# Side-chain replacements in a nanobody against an HNH endonuclease

The target was an HNH endonuclease: MDQEGLMFPKTQKKRKKRMKHPRSILHEKNGTCYLCMLLDGNHKKHLLLDEHHIFGGPNRMHSEETGLKVWLCLDHHTMGTLAVHRCPDTMRLMHRIGQQEYEKTHSRQQFIEIFGKSYL

The starting nanobody, numbered sequentially rather than by an antibody scheme: QLQLVESGGGLVQPGGSLRLSCEASGFVDEIDITGWYRQAPGKQRELVAFILSPGPTFYADSVKGRFTISRDNAKNTVYLQMNSLRPEDTAIYYCAARAVVRGRRDMYWGKGTPVTVSS

Backbone model:
């Protein structure tokens, strides 16, 4: 509780402990690409996968903290015609999947308060 | 354990219609996504359509405007209505679900139902 009678510029921001990287609530980190599985039905193992946060930009930390992340091969992350960063329909699909998972334990209103809008 | 059983496949002329059904049964904690995939001889399996548990749908470009995915929750069944069928739609059609069973999330597959579009 701050003292309100003082014009005191306090940097009271308690530095939060660095959080452990939460596990994904969508995808096990096991060498598979989430979108190879979902779009191609292909469970092959990849040597290199990129971590992709379902909600990016200003919401990236929220996406990390809630485990709303998956692992994608280069083709589905950035390079292919269906890549999440090249194909708006793929990005929207991922947003909808992430919101669906979040709302299993939270309300629509809670989602909108954190992520800014609803994709469902 | 979760089982998916497809039905409704068969032989149809170009321009015709078919309705595939996928009935889910058995133990499952949650089903997140149900969808249809197809595999033609000598080709890789490809997505046809999804329906997410809250209702939104997703379609491959090759079927947009011709195919419709829907769900009947009372029957635990997901349908694929296929209109304006073309010979290139010939494939084995598989129902699949992304689901949680005993706390583990995985993909579950039906055995497939063949669809042949030919004169």
């Amino acid at each position: 509780m701050d003292q309100e009678g003082l014009m005191f510029p306090k940097t009271q921001k308690k530095r939060k402990k660095r959080m452990k990287h939460p596990r994904s609530i969508l995808h096990e980190k096991n060498g598979t690409c989430y979108l190879c599985m979902l779009l191609d039905g292909n469970h092959k193992k990849h040597l290199l996968l990129d971590e992709h946060h379902i909600f990016g930009g200003p919401n990236r930390m929220h996406s990390e903290e809630t485990g709303l992340k998956v692992w994608l091969c280069l083709d589905h992350h950035t390079m292919g015609t269906l890549a999440v960063h090249r194909c708006p329909d793929t990005m929207r699909l991922m947003h909808r999947i992430g919101q669906q998972e979040y709302e299993k334990t939270h309300s629509r209103q809670q989602f909108i308060e954190i992520f800014g809008k609803s994709y469902l | 354990q979760l089982q998916l059983v497809e039905s409704g496949g068969g032989l149809v002329q170009p321009g015709g219609s078919l309705r595939l059904s996928c009935e889910a049964s058995g133990f499952v904690d949650e089903i997140d996504i149900t969808g249809w995939y197809r595999q033609a001889p000598g080709k890789q399996r490809e997505l046809v359509a999804f329906i997410l548990s809250p209702g939104p749908t997703f379609y491959a470009d090759s079927v947009k405007g011709r195919f419709t995915i829907s769900r009947d929750n009372a029957k635990n069944t997901v349908y694929l209505q296929m209109n304006s069928l073309r010979p290139e739609d010939t494939a084995i059609y598989y129902c699949a679900a992304r689901a949680v069973v005993r706390g583990r999330r995985d993909m579950y597959w039906g055995k497939g139902t063949p669809v042949t579009v030919s004169s």

Every structure and binding outcome here came from computation, not measurement.

## Step 1: E30Y/F50D

Against the target, the E30Y/F50D form was predicted to perform far worse than its parent, the starting nanobody. E30 in CDR1 had formed a salt bridge with target K104, while F50 in CDR2 had rested against target L38 and L93. The variant could not be placed reliably. Putting a carboxylate between two leucines seemed the likelier problem, though the replacements were not separated.

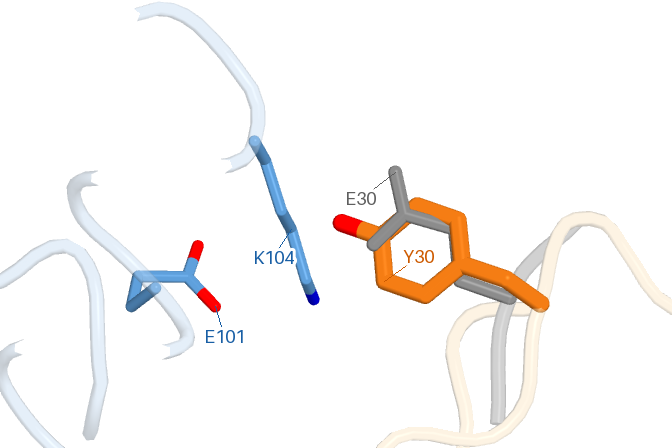
E30Y laid onto the parent's pose near target E101 and K104, with the old side chain gray, the new one orange and target residues blue. Dashes in these pictures mark polar contacts in a single prediction; only those that persist from model to model count as bonds in the text.

## Step 2: D32Y/F58L

In terms of predicted binding, D32Y/F58L was a large setback. D32 in CDR1 had made a backbone hydrogen bond to target Q100 and paired with target K104, despite lying near the like-charged E101. F58 in CDR2 had covered target D89 and L93. No dependable complex emerged, so the lost charge pair, the smaller hydrophobic surface or both could have been responsible.

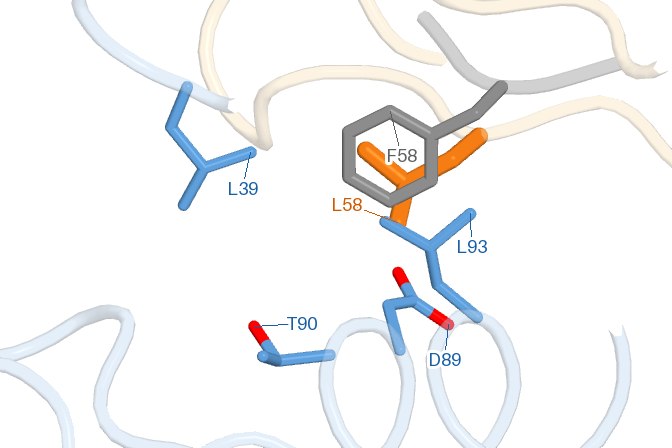
F58L beside target L39, D89, T90 and L93.

## Step 3: R104A/M107D

With R104A/M107D in CDR3, the binder's expected affinity fell sharply, and its position became uncertain. Binder R104 had lacked a consistent partner, but M107 had lain against target M37 and H43. I suspected the aspartate, a short, charged substitute for a flexible nonpolar chain.

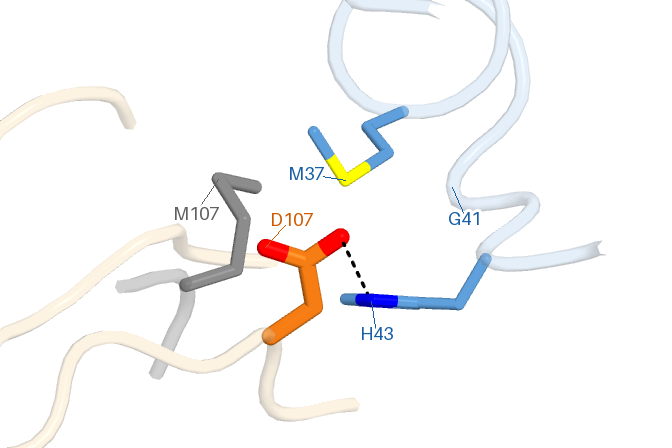
M107D beside target M37, G41 and H43.

## Step 4: F58E/R98N

F58E/R98N greatly weakened modelled binding and left no trustworthy arrangement to inspect. It removed the ring over target D89 and L93, along with a CDR3 arginine that had touched target M37 and hydrogen-bonded to the backbone of target L26. Asparagine was probably too short to reach that backbone, and glutamate a poor neighbor for leucine.

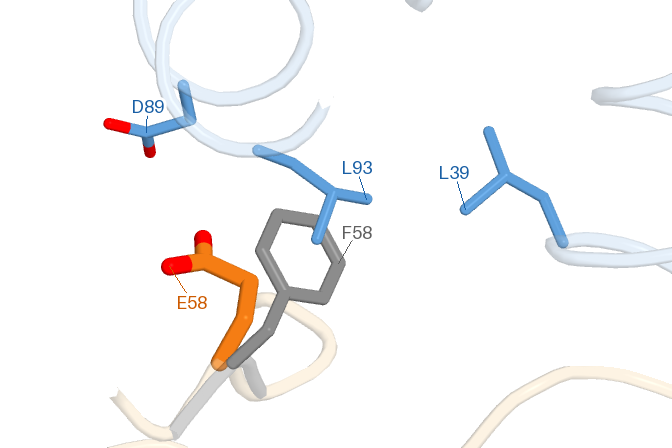
F58E laid onto the parent's pose near target L39, D89 and L93.

## Step 5: S53P

Predicted affinity for S53P was severely compromised. S53 in CDR2 had made a backbone hydrogen bond with target Q100. Proline has no amide hydrogen and restricts the main chain, so it may have disrupted that bond or the loop's shape. The variant's placement was too uncertain to tell.

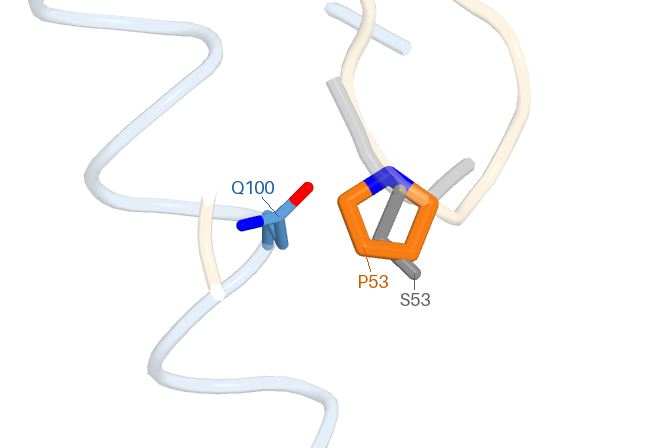
S53P beside target Q100.

## Step 6: F58E/R98Q

The F58E/R98Q form performed worse than the parent in the prediction. Binder E58 exchanged the ring's contacts for salt bridges with target R92 and R96, and Q98 hydrogen-bonded to target Y34 instead of reaching L26 and M37. Binder P54 also lost target L120, and binder M107 lost target H43. The new polar bonds apparently did not repay what was given up.

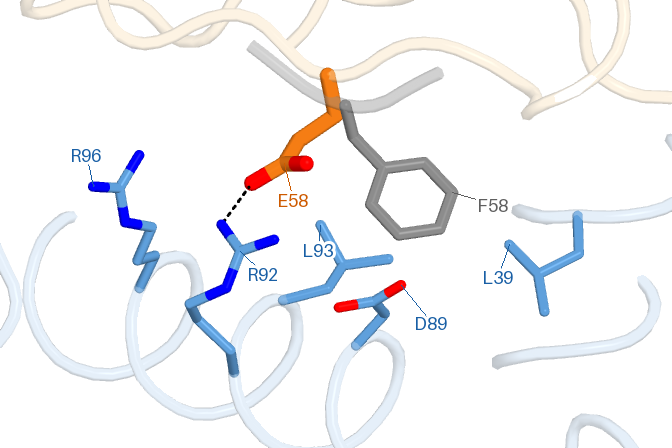
F58E among target L39, D89, R92, L93 and R96.

## Step 7: T57V/R105E

For computed binding, T57V/R105E was a long way backward. T57 in CDR2 had only grazed target R96, whereas R105 in CDR3 had hydrogen-bonded to the backbone of target I25 and paired with target E101. Reversing that charge plausibly turned attraction into repulsion, although there was no reliable structure to confirm it.

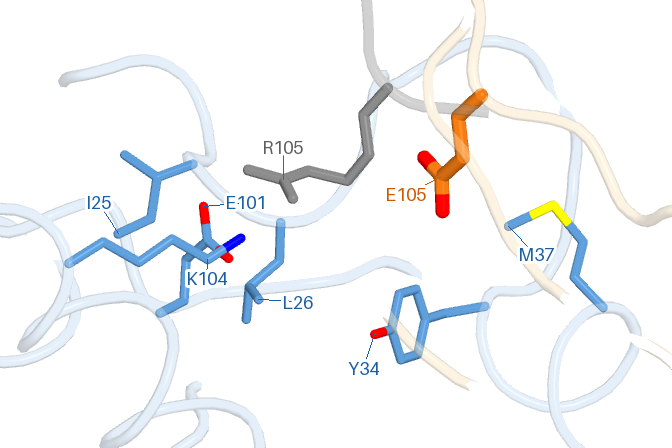
R105E with target I25, L26, E101 and K104 among the surrounding residues.

## Step 8: I33Q

When the binder carried I33Q, its predicted affinity dropped steeply, and no convincing binding mode remained. I33 in CDR1 had nestled against target L38 and I97. Since this was a lone replacement, it suggested that the hydrophobic patch could not compensate a polar amide for shedding its water.

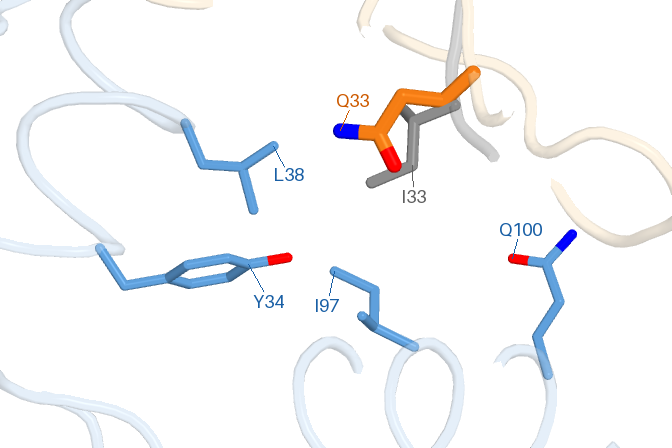
I33Q among target Y34, L38, I97 and Q100.

## Step 9: D32R/R98T

D32R/R98T greatly improved predicted binding and became the new parent. Binder R32 kept the backbone bond to target Q100, lay along target E101 and K104, and formed a salt bridge with E101, though it now had a like charge nearby in K104. T98 gave up the bond to target L26 and merely brushed M37.

Elsewhere, binder R105 gained contact with target L26 and a backbone bond to target E28, and framework W109 hydrogen-bonded to target H43. Binder E30 lost target K104, and binder P54 lost target L120. Pairing with E101 offered an attractive explanation, but the smaller threonine might also have let CDR3 settle, and neither replacement was tried alone.

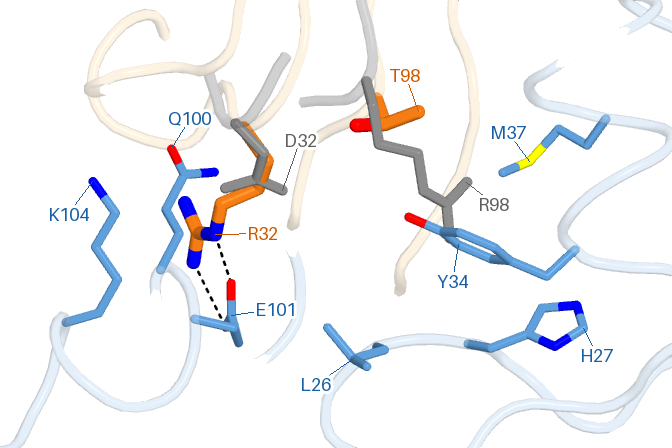
D32R/R98T with target L26, M37, Q100, E101 and K104 among the surrounding residues.

## Step 10: R32Y/R105K

Against the target, the R32Y/R105K form was computed to fare far worse than the new parent, with no settled orientation. Tyrosine removed the charge that paired with target E101. Binder R105 had engaged target I25, L26 and E28 through close contact, hydrogen bonds and a salt bridge to E28. Lysine kept the charge but lacked arginine's broad hydrogen-bonding group, so either change could have hurt.

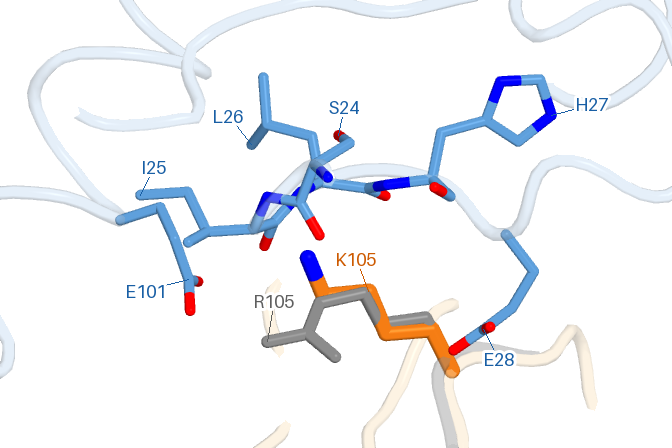
R105K laid onto the parent's pose near target S24 through E28 and E101.

## Step 11: R32Y

In terms of modelled binding, R32Y alone was also a major loss, and again the complex was poorly defined. The tyrosine therefore sufficed to produce a drop like the previous one, leaving the effect of R105K unknown. This supported the idea that binder R32 was valuable for its salt bridge to target E101.

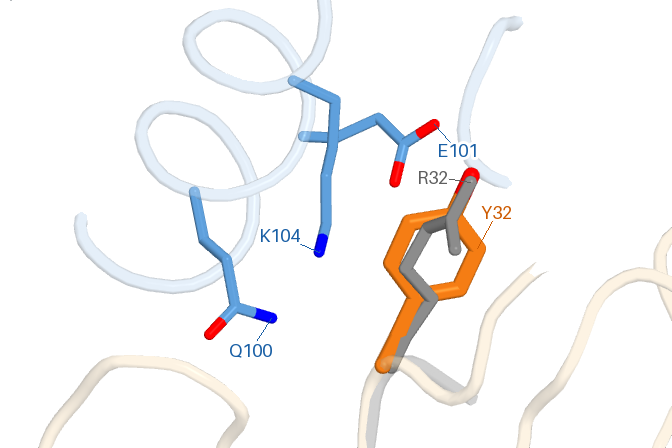
R32Y laid onto the parent's pose near target Q100, E101 and K104.

## Step 12: F50L

With F50L, the binder's expected affinity rose, and the replacement was carried forward. Leucine touched target L38 and L93, just as phenylalanine had. Binder F58 regained contact with target D89, and framework K64 recovered its salt bridge to that residue, while the hydrogen bonds from binder R105 and W109 to target E28 and H43 disappeared. The unchanged partners at position 50 did not explain the gain; perhaps a smaller hydrophobe let the surrounding surface seat better.

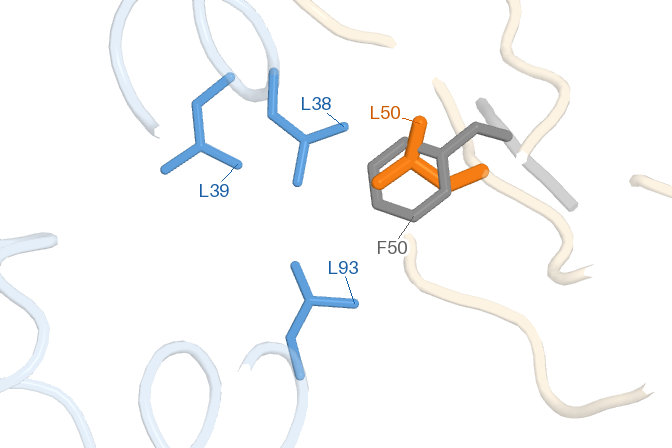
F50L beside target L38, L39 and L93.

## Step 13: P56V/T98K

P56V/T98K strongly weakened predicted binding. V56 in CDR2 retained proline's contacts with target R96 and L120, while K98 leaned on target Y34 instead of M37. The backbone bond to target Q100 shifted from binder S53 to L52. Binder E30 paired with target K104 again, but R105 lost target L26 and its salt bridge to target E101. Releasing the proline's constraint may have shifted CDR2, or the long lysine may have disturbed CDR3.

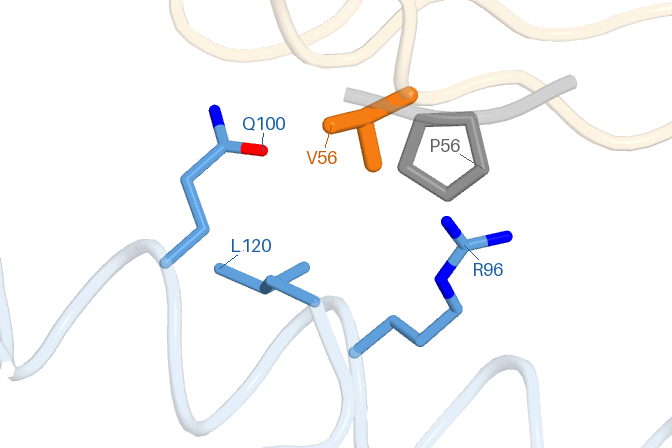
P56V beside target R96, Q100 and L120.

## Step 14: S53A/P54A

Computed affinity for S53A/P54A was improved, making this the new parent. In CDR2, A53 kept the backbone bond to target Q100 but lost one to target K104. P54 had only skimmed those two residues, whereas A54 added its own backbone bond to Q100 and fitted against both Q100 and target L120. Replacing proline frees an amide hydrogen, which could account for the gain, although the contribution of S53A was not isolated.

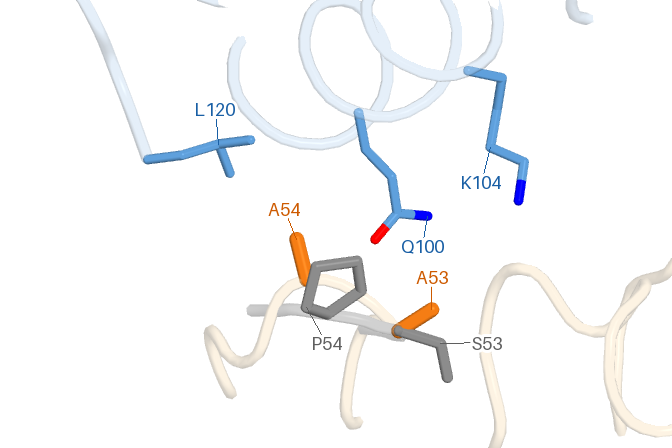
S53A/P54A beside target Q100, K104 and L120.

## Step 15: F58R/M107W

The F58R/M107W form was predicted to perform far worse than the parent, and it docked differently. Binder R58 left target L39, D89 and L93 to meet target I97 and pair with E101. Binder W107 abandoned target M37 and H43, took over the vacated patch and hydrogen-bonded to target T90. I read this as a patch that welcomed an aromatic ring, filled here at the expense of the original interface.

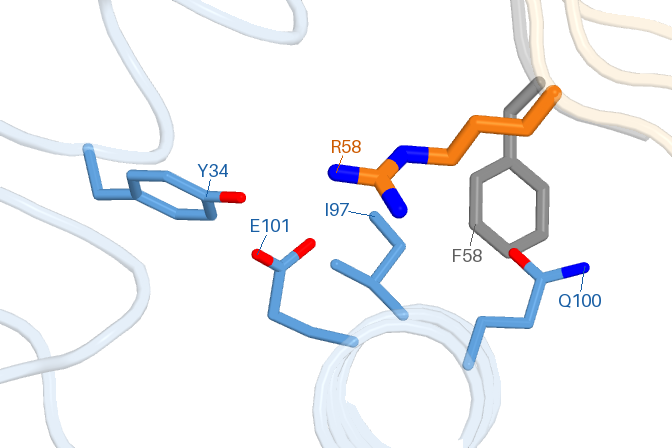
F58R near target Y34, I97, Q100 and E101, with the parent laid onto the new pose.

## Step 16: F58T/R105Y

For predicted binding, F58T/R105Y was a large retreat from the parent. T58 scarcely reached target L93 and no longer met L39 or D89. Y105 still touched target L26 and hydrogen-bonded to target Y34, but lacked arginine's bonds to target I25 and E101. Binder T98 lost target M37, while binder E30 regained its salt bridge with target K104. Weakening two separate anchors probably outweighed the new contacts.

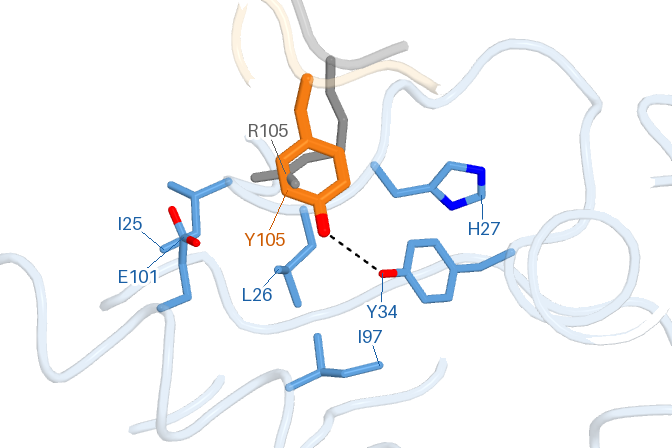
R105Y among target I25, L26, H27, Y34, I97 and E101.

## The resulting design: D32R/F50L/S53A/P54A/R98T

The best design was the one from step 14, predicted to bind far better than the starting nanobody through a confidently modelled interface.

Its sequence: QLQLVESGGGLVQPGGSLRLSCEASGFVDEIRITGWYRQAPGKQRELVALILAAGPTFYADSVKGRFTISRDNAKNTVYLQMNSLRPEDTAIYYCAATAVVRGRRDMYWGKGTPVTVSS

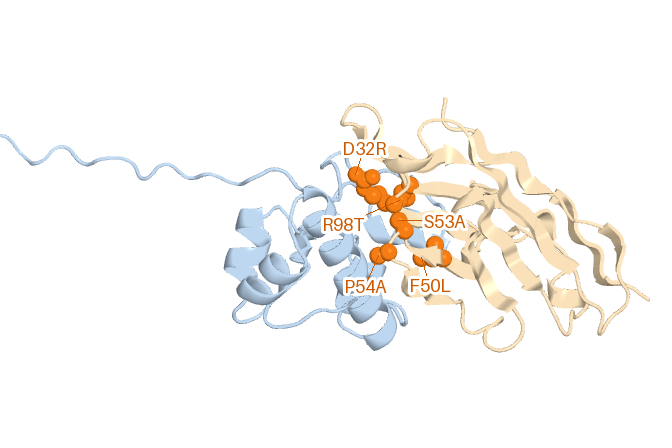
The whole final complex, with the target pale blue, the binder pale orange and the side chains of D32R/F50L/S53A/P54A/R98T as orange spheres.

## What this target wanted from a binder

The predictions favored hydrophobic cover for target L38, L39, L93 and I97, supplied by binder I33, L47, L50, L52 and F58. Leucine did better than phenylalanine at binder position 50. Every variant that replaced F58 lost ground, though each carried a second change. Framework Y37 and L47 bonded to the backbone of target L38 and L39 but were never varied.

Around that core, the models favored arginine at binder positions 32 and 105, both paired with target E101, with R105 also holding the backbone of target I25. They preferred alanines at 53 and 54, making backbone bonds to target Q100, and retained P56 against target R96 and L120. Beside target M37, the best design used a small threonine at 98 and a flexible methionine at 107.

The clearest things to avoid, each predicted to be costly alone, were tyrosine in place of binder R32, glutamine at 33 and proline at 53. Paired replacements also argued against charges at binder positions 50, 58 and 107, even where, as at 58, the charge found a salt bridge.